Mutating a minibinder against the chaperone SycN

Target, the type III secretion chaperone SycN from Thalassospira: MVVNWIEETLKRFGEEIGIENLGLSELADGRNGLVLDFDDGERSVCFEQAGDDLLVYLSRHIQHVDDAKLAEALSFGNYKNTRTAGIQAALRGENTLVFLTRISAAQVSHIKLEQSLELLQSAHEALDGR

Starting binder, 80 residues: STKRIYIEITFIGGLAINYVGDDDVQVMASIDDDGYIQLYILLNGKLYHVEISLDDIDEDTNTIEVELDGVIFVFTFKNV

A model of the two together, with the target as the first chain:
Amino acid sequence: MVVNWIEETLKRFGEEIGIENLGLSELADGRNGLVLDFDDGERSVCFEQAGDDLLVYLSRHIQHVDDAKLAEALSFGNYKNTRTAGIQAALRGENTLVFLTRISAAQVSHIKLEQSLELLQSAHEALDGR
Amino acid sequence: STKRIYIEITFIGGLAINYVGDDDVQVMASIDDDGYIQLYILLNGKLYHVEISLDDIDEDTNTIEVELDGVIFVFTFKNV
Repeated sequence: MVVNWIEETLKRFGEEIGIENLGLSELADGRNGLVLDFDDGERSVCFEQAGDDLLVYLSRHIQHVDDAKLAEALSFGNYKNTRTAGIQAALRGENTLVFLTRISAAQVSHIKLEQSLELLQSAHEALDGR
Repeated sequence: STKRIYIEITFIGGLAINYVGDDDVQVMASIDDDGYIQLYILLNGKLYHVEISLDDIDEDTNTIEVELDGVIFVFTFKNV
């Protein structure tokens, strides 16, 4: 039996950002997830339960995608500075860059979620400074 | 001998998520509106961009081989 802290963790996260009863729900394609849009859709935070893991995504629209930026984004995933779930770079469509990480449902907590989001945000900010 | 690298790419919600691969290689992918996968492969500090038609993926194994700089990549795609 796997202890599942996802519901409590997301509810607490929602309270900190002003959203009551935040939680995962069934998306149109059947996935169990949640999408939060910020800054008029320029940034999104997404959560998805994939088996025993919580996937945490932070995405941004990029005005100009070039090879140097993509190579740098990929290099973040090659750098071993996190636990087993590491950061992975992904691309949605042509112009949305995503960094994501994975948290075991048994290990998810308010602190772990905040640390994960801060790390993903730092990756995006490092690319902006280029 | 020719090095072979096996990489599994799973598309979840339109995102390519690499669950199994080689620590020396990083990959990201997207599927465009025309049915092509755009692969970006960082190998030895150099970025390669490869376009793959979904029609070229082996229907029996869900794989395709891509040779770059003397290395053969065997990509397996899930949830395409």

The binder's strands lay against a target surface combining a helix (Leu70, Ala71, Leu74) with strands (Tyr57, Gln88 to Arg92, Val98). All structures and binding effects here are computational estimates, which only experiments could confirm. Each step was compared with the parent sequence, the best design up to then, and its mutations were dropped unless noted.

Step 1, Y40N, replaced a binder tyrosine resting against target Leu70 and Leu91. It was predicted to be harmless. Asn40 only grazed Leu70 and Leu74, and backbone hydrogen bonds to target Arg92 and Gln88 disappeared, but a new hydrogen bond from binder His49 to target Asp67 may have compensated.

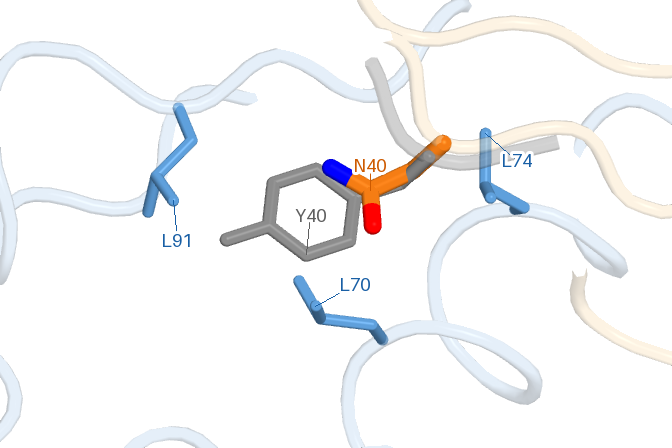
Y40N beside target Leu70, Leu74 and Leu91, with the old side chain gray, the new one orange and target residues blue. Dashes in these pictures mark polar contacts in a single prediction; the text counts only contacts that most of the models share.

Step 2 paired L15E with A29M. Binder Leu15 had lain against target Tyr57, Arg92 and Val98, while Ala29 skimmed Leu91. The pair was computed to be unfavorable. Glu15 lost Tyr57, Met29 gained nothing, and the same backbone bonds vanished. A carboxylate may suit this partly hydrophobic patch poorly, though either mutation could be responsible.

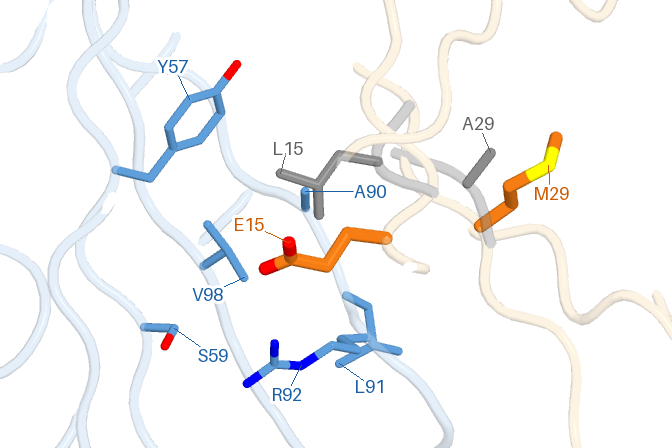
L15E and A29M, with target Tyr57, Leu91, Arg92 and Val98.

Step 3, S30Y, enlarged a binder serine that just reached target Leu91 and Gly93. This was predicted to be helpful and entered the parent sequence. Tyr30 settled against Leu91, Gly93 and Glu94, its ring probably covering enough surface to outweigh a lost backbone bond to target Gln88.

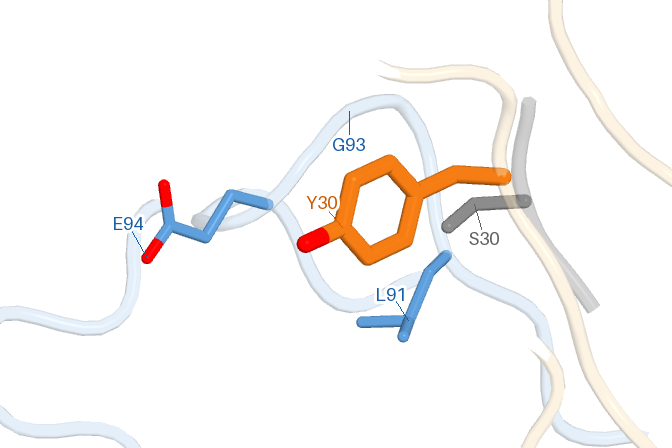
S30Y with target Leu91, Gly93 and Glu94.

Step 4 combined N18A, Q26M and Y30S. Binder Asn18 had brushed target Gln88, Gln26 had contacted Leu74 and Gly77, and Tyr30 had covered Leu91, Gly93 and Glu94. The set was predicted to be harmful. Met26 kept its partners, Ala18 made a backbone bond to Gln88, and Ser30 bonded to Gly93's backbone but lost Glu94. Removing the ring plausibly contributed.

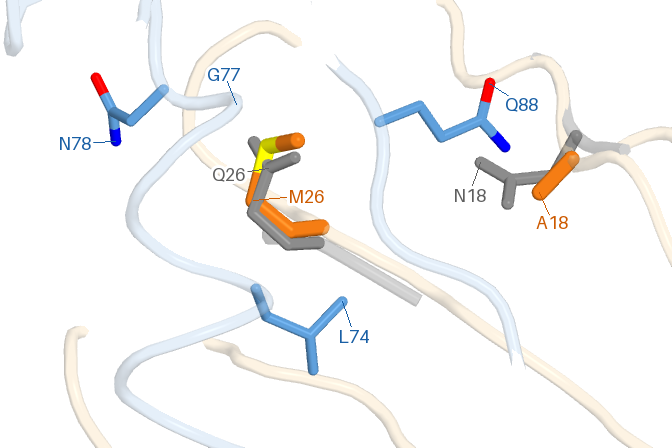
Q26M and N18A, with target Leu74, Gly77, Asn78 and Gln88.

Step 5 was A29V, on the binder's third strand, where alanine skimmed target Leu91. It was computed to be strongly unfavorable. Valine skimmed Leu91 too, and binder Ile12 lost its packing with target Arg31. These contacts hardly explain the penalty; the binder's fold may lack room there.

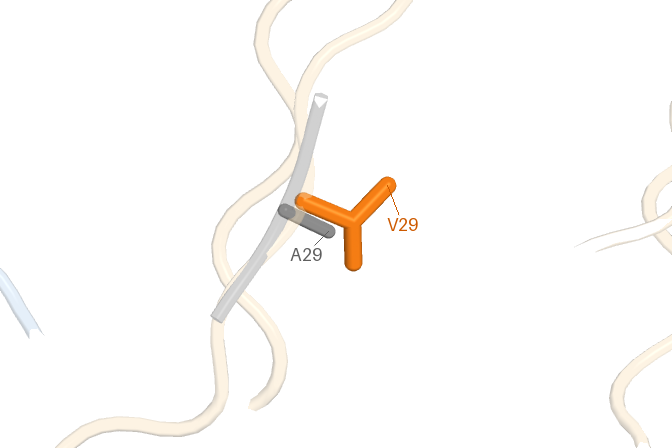
A29V, with no target residue near enough to draw.

Step 6 introduced Y19R, L43R and V80N, at binder positions with no stable target contact in the parent sequence. The trio was computed to be favorable and was kept. Arg19 lay near the likewise positive target Arg102, Arg43 made no lasting contact, and Asn80 grazed target Arg31, leaving the gain unexplained.

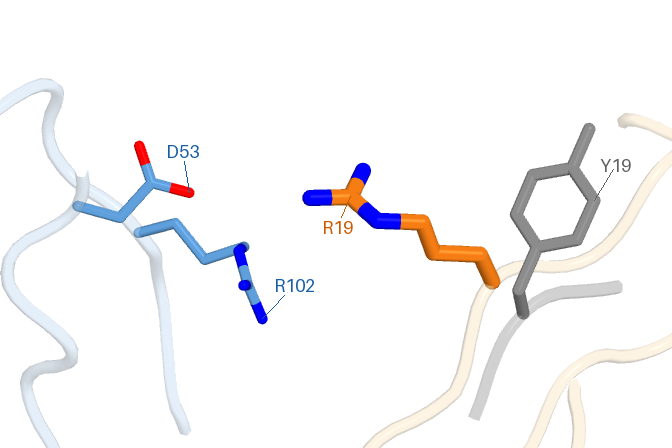
Y19R with target Asp53 and Arg102.

In step 7, L15N came with N80D. Binder Leu15 had nestled among target Tyr57, Ala90, Arg92 and Val98, and Asn80 had grazed Arg31. The predicted effect was harmful. Asn15 retained only Tyr57, and Asp80 had no stable partner. A shorter, polar side chain probably filled the leucine's place poorly.

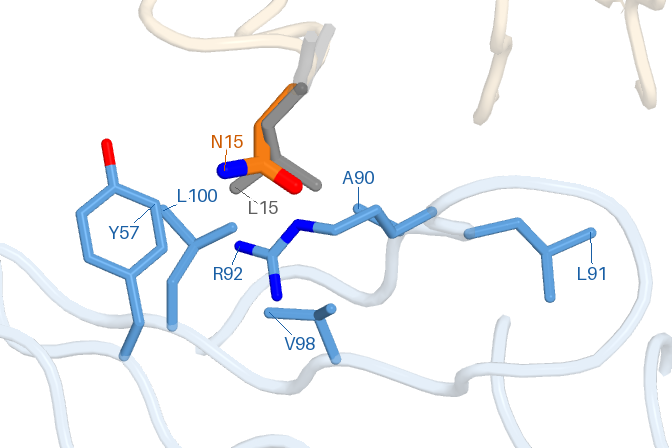
L15N with target Tyr57, Ala90, Arg92 and Val98.

Step 8, G13N, altered a binder loop glycine lightly touching target Asp29, Arg31 and Arg92. It was computed to be neutral. Asn13 remained at the margins of Asp29 and Arg92, apparently adding little.

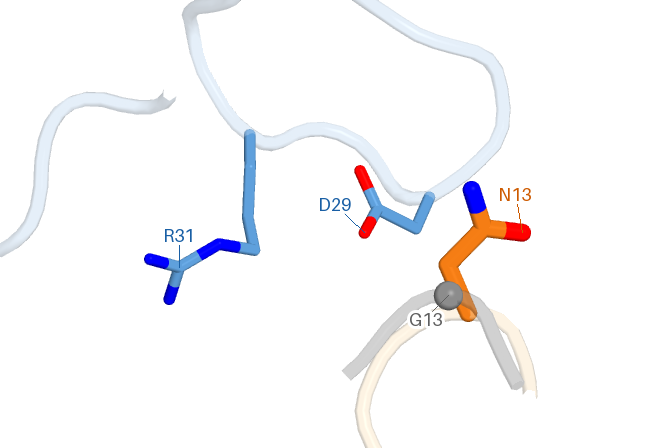
G13N with target Asp29 and Arg31.

Step 9 joined M28A and H49K. Binder Met28 had spanned target Leu70, Leu74, Ala89, Ala90 and Leu91, whereas His49 had no stable partner. Together they were predicted to be harmless. Ala28 kept only faint contacts, while Lys49 formed a salt bridge with target Asp67, a possible compensation.

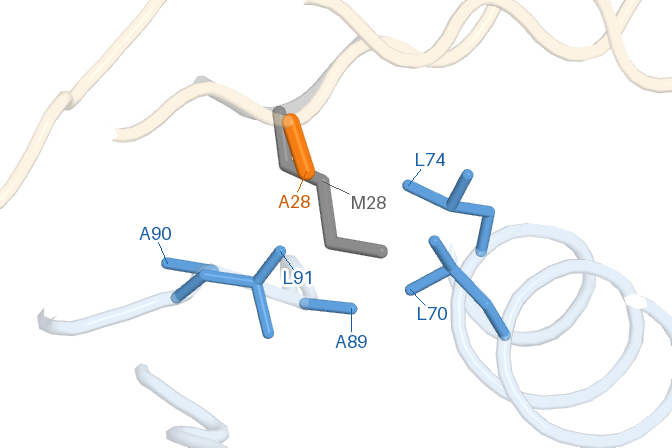
M28A with target Leu70, Leu74, Ala89, Ala90 and Leu91.

Step 10 made M28A alone, removing the same methionine from that hydrophobic patch. This too was predicted to be harmless, so the salt bridge was not required. Ala28 held target Leu91, and binder Leu47 gained Leu70, though contacts with target Leu100 and Gln88 were lost. Neighbors may have adjusted around the gap.

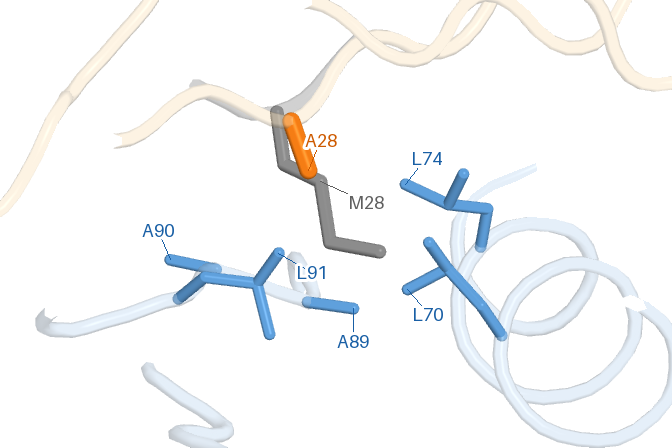
M28A alone, with target Leu70, Leu74 and Leu91.

Step 11 brought N18S, Y40H and L42K. Binder Asn18 had a backbone bond to target Gln88, Tyr40 contacted Leu70 and Leu91, and Leu42 lay along Ala71, Leu74 and Ser75. The combination was computed to be strongly unfavorable. Ser18 still bonded to Gln88, but His40 lost Leu91. Lys42 kept Leu74 and bonded to Ala71's backbone, while binder Leu47 lost Ala71. Since position 40 had tolerated asparagine, a charge against the largely nonpolar helix face is a plausible culprit.

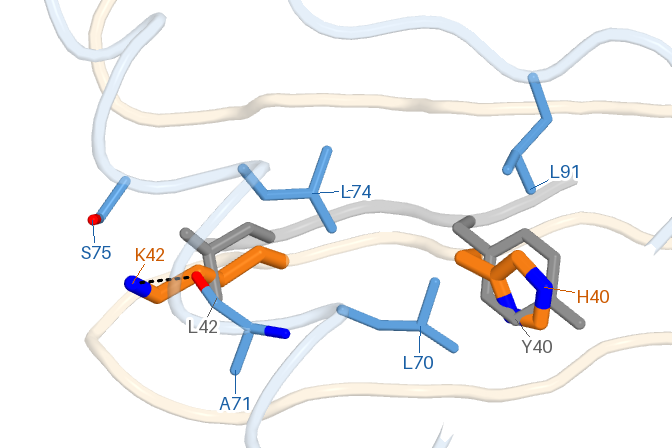
L42K and Y40H, with target Leu70, Ala71, Leu74, Ser75 and Leu91.

Step 12, Q26L, replaced a binder glutamine lying against target Leu74, Gly77 and Asn78. It was predicted to be harmful. Leucine kept these partners, but binder Leu15 lost target Ala90 and Asn18 lost its bond to Gln88. An unbranched, polar side chain may fit this helix end better.

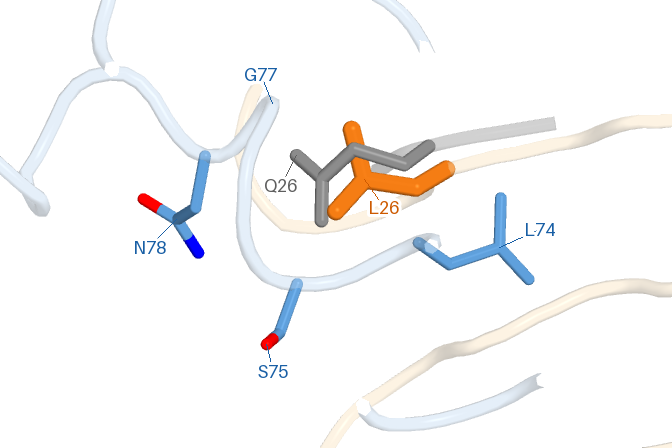
Q26L with target Leu74, Ser75, Gly77 and Asn78.

Step 13 comprised D23Y, D24V and L42M. In a binder loop, Asp23 had contacted target Tyr79 and Asp24 had brushed Asn78, Tyr79 and Lys80; Leu42 sat on the target helix. The result was predicted to be very harmful. Tyr23 and Val24 both met Tyr79, while Met42 lost Ser75. Stripping negative charge near Lys80 or reshaping the helix contact might have been costly.

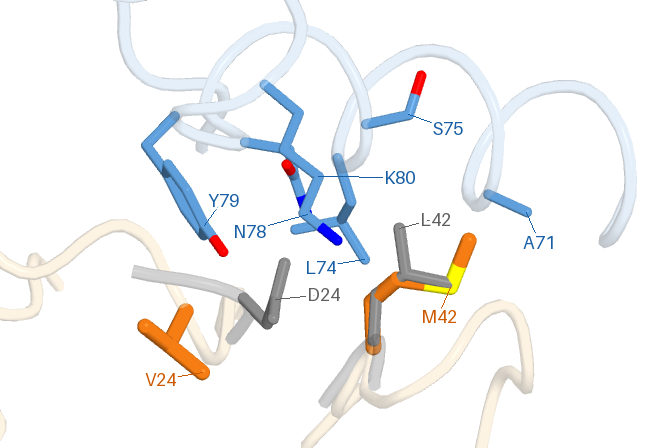
L42M and D24V, with target Ala71, Leu74, Ser75, Tyr79 and Lys80.

Step 14, M28L, returned to the binder methionine spanning target Leu70, Leu74 and Ala89 to Leu91. The computed effect was neutral. Leu28 kept all but Leu70, binder Tyr40 lost Leu91, and Asn18 gained a hydrogen bond to target Gln88. The patch seemed to accept nonpolar side chains of various sizes.

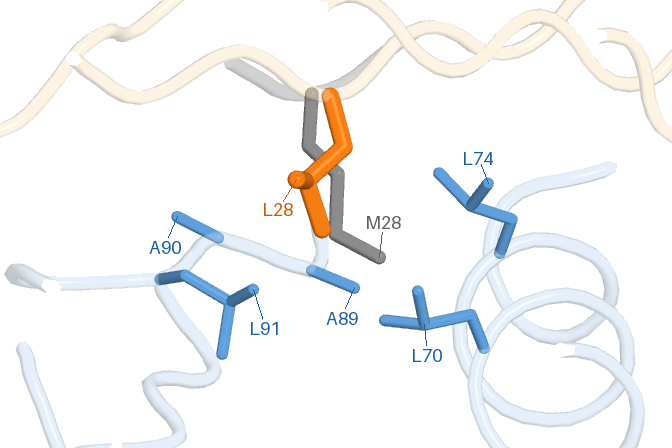
M28L with target Leu70, Leu74, Ala89, Ala90 and Leu91.

Step 15, I12T, changed a binder isoleucine leaning on target Arg31. It was predicted to be harmless. Thr12 instead hydrogen-bonded to target Glu48, apparently an even trade.

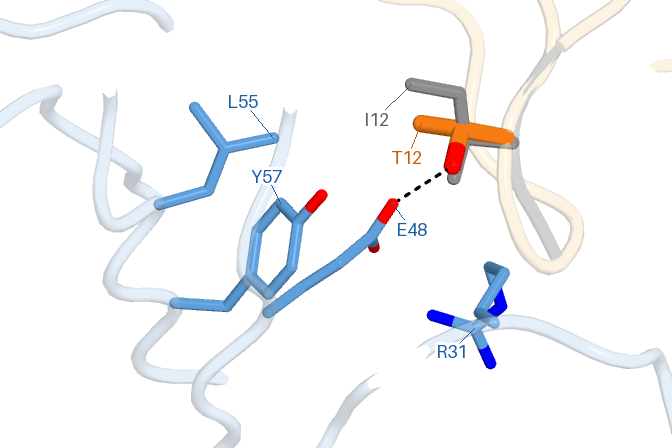
I12T with target Arg31, Glu48, Leu55 and Tyr57.

Step 16 coupled A16F with D23P. Binder Ala16 had skimmed target Gln88 and Ala90, and Asp23 had rested on Tyr79. Predicted to be helpful, both joined the parent sequence. The new residues made much the same contacts, while binder Ile12 and Leu15 lost packing with target Arg31 and Ala90, respectively. Proline may have stiffened the loop, or phenylalanine favored the strand, but neither was isolated.

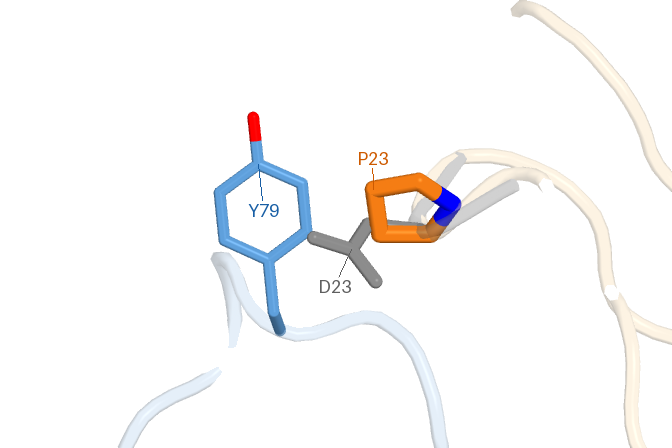
D23P with target Tyr79.

Step 17, P23W, exchanged the binder proline on target Tyr79 for tryptophan. This was computed to be unfavorable. Trp23 still met Tyr79, and binder Leu15 regained target Ala90, but Ile17 lost Tyr57. A bulky ring seemed a poor substitute for proline's rigidity.

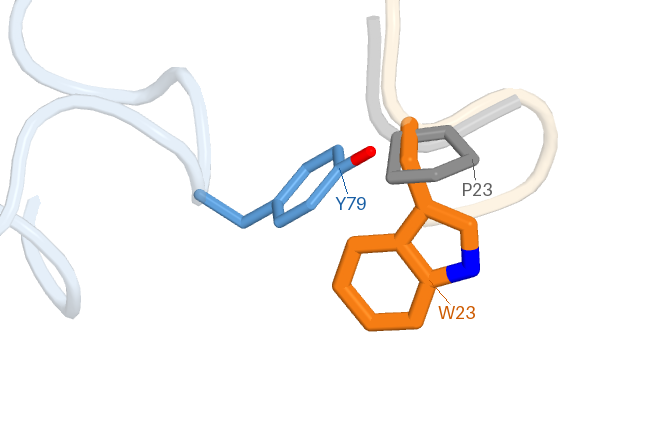
P23W with target Tyr79.

Step 18 grouped I12L, L15P and A29L. Binder Ile12 had brushed target Arg31, Glu48 and Tyr57, Leu15 had contacted Tyr57, Arg92 and Val98, and Ala29 had skimmed Leu91. The group was predicted to be very harmful. Leu12 moved onto target Cys46 and Tyr57, Pro15 shifted to Leu100, and binder Ile17 and Asn18 lost Tyr57 and Gln88, respectively. Proline lacks a backbone NH and probably disturbed the strand, while position 29 was again enlarged.

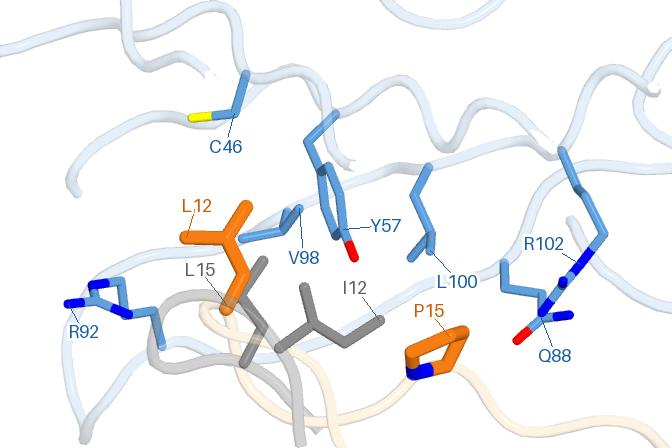
L15P and I12L, with the old binder laid onto the new pose, near target Cys46, Tyr57, Arg92, Val98 and Leu100.

Step 19 made L15M, F16K and A29V. Binder Leu15 had contacted target Tyr57, Arg92 and Val98, Phe16 had grazed Gln88 and Ala90, and Ala29 had skimmed Leu91. The computed outcome was strongly unfavorable. Met15 preserved leucine's partners and Lys16 brushed Ala90 and Leu91, while binder Tyr40 lost Leu91 and Asp32 neared the like-charged target Glu94. A29V, very costly alone, was the likeliest cause.

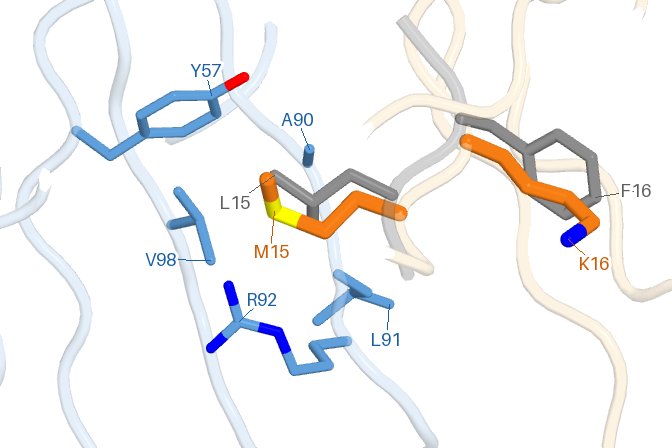
L15M and F16K, with target Tyr57, Ala90, Leu91, Arg92 and Val98.

The best design came from step 16 and carried A16F, Y19R, D23P, S30Y, L43R and V80N. It was predicted to be far better than the start, with a confidently modelled interface.

Final binder: STKRIYIEITFIGGLFINRVGDPDVQVMAYIDDDGYIQLYILRNGKLYHVEISLDDIDEDTNTIEVELDGVIFVFTFKNN

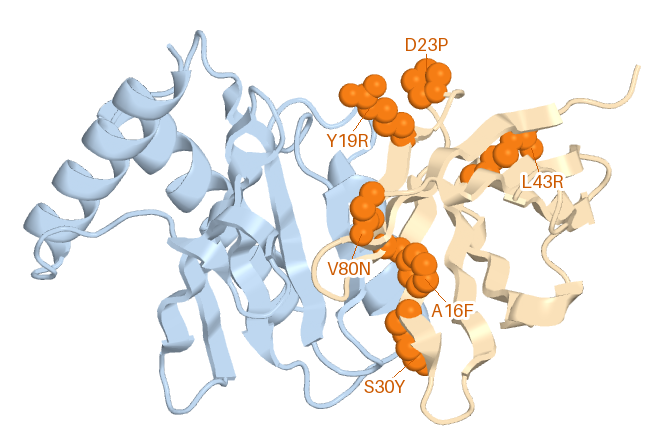
The final complex, with the target pale blue, the binder pale orange and side chains differing from the start as orange spheres.

For this target, the predictions favored a largely hydrophobic binder face. Leu15 and Ile17 met target Tyr57, Met28 and Tyr40 covered target Leu70 and Leu91, and Leu42 and Leu47 lined the target helix. An aromatic ring at binder position 30, over target Leu91, Gly93 and Glu94, gave the only gain traced to one mutation. Around this face, the favored binder had polar Gln26 at the helix end, Asn18's backbone bonded to target Gln88, Pro23 on target Tyr79, and Asp24 in a salt bridge with target Lys80.

Binder positions 12, 13, 28 and 40 tolerated the single substitutions tried, so extensive contact did not always mean a residue was essential. The predictions argued against enlarging Ala29, despite its slight contact, and against leucine at 26 or tryptophan at 23. They also favored keeping leucine at 15 and 42, although replacements there were only tried alongside other mutations.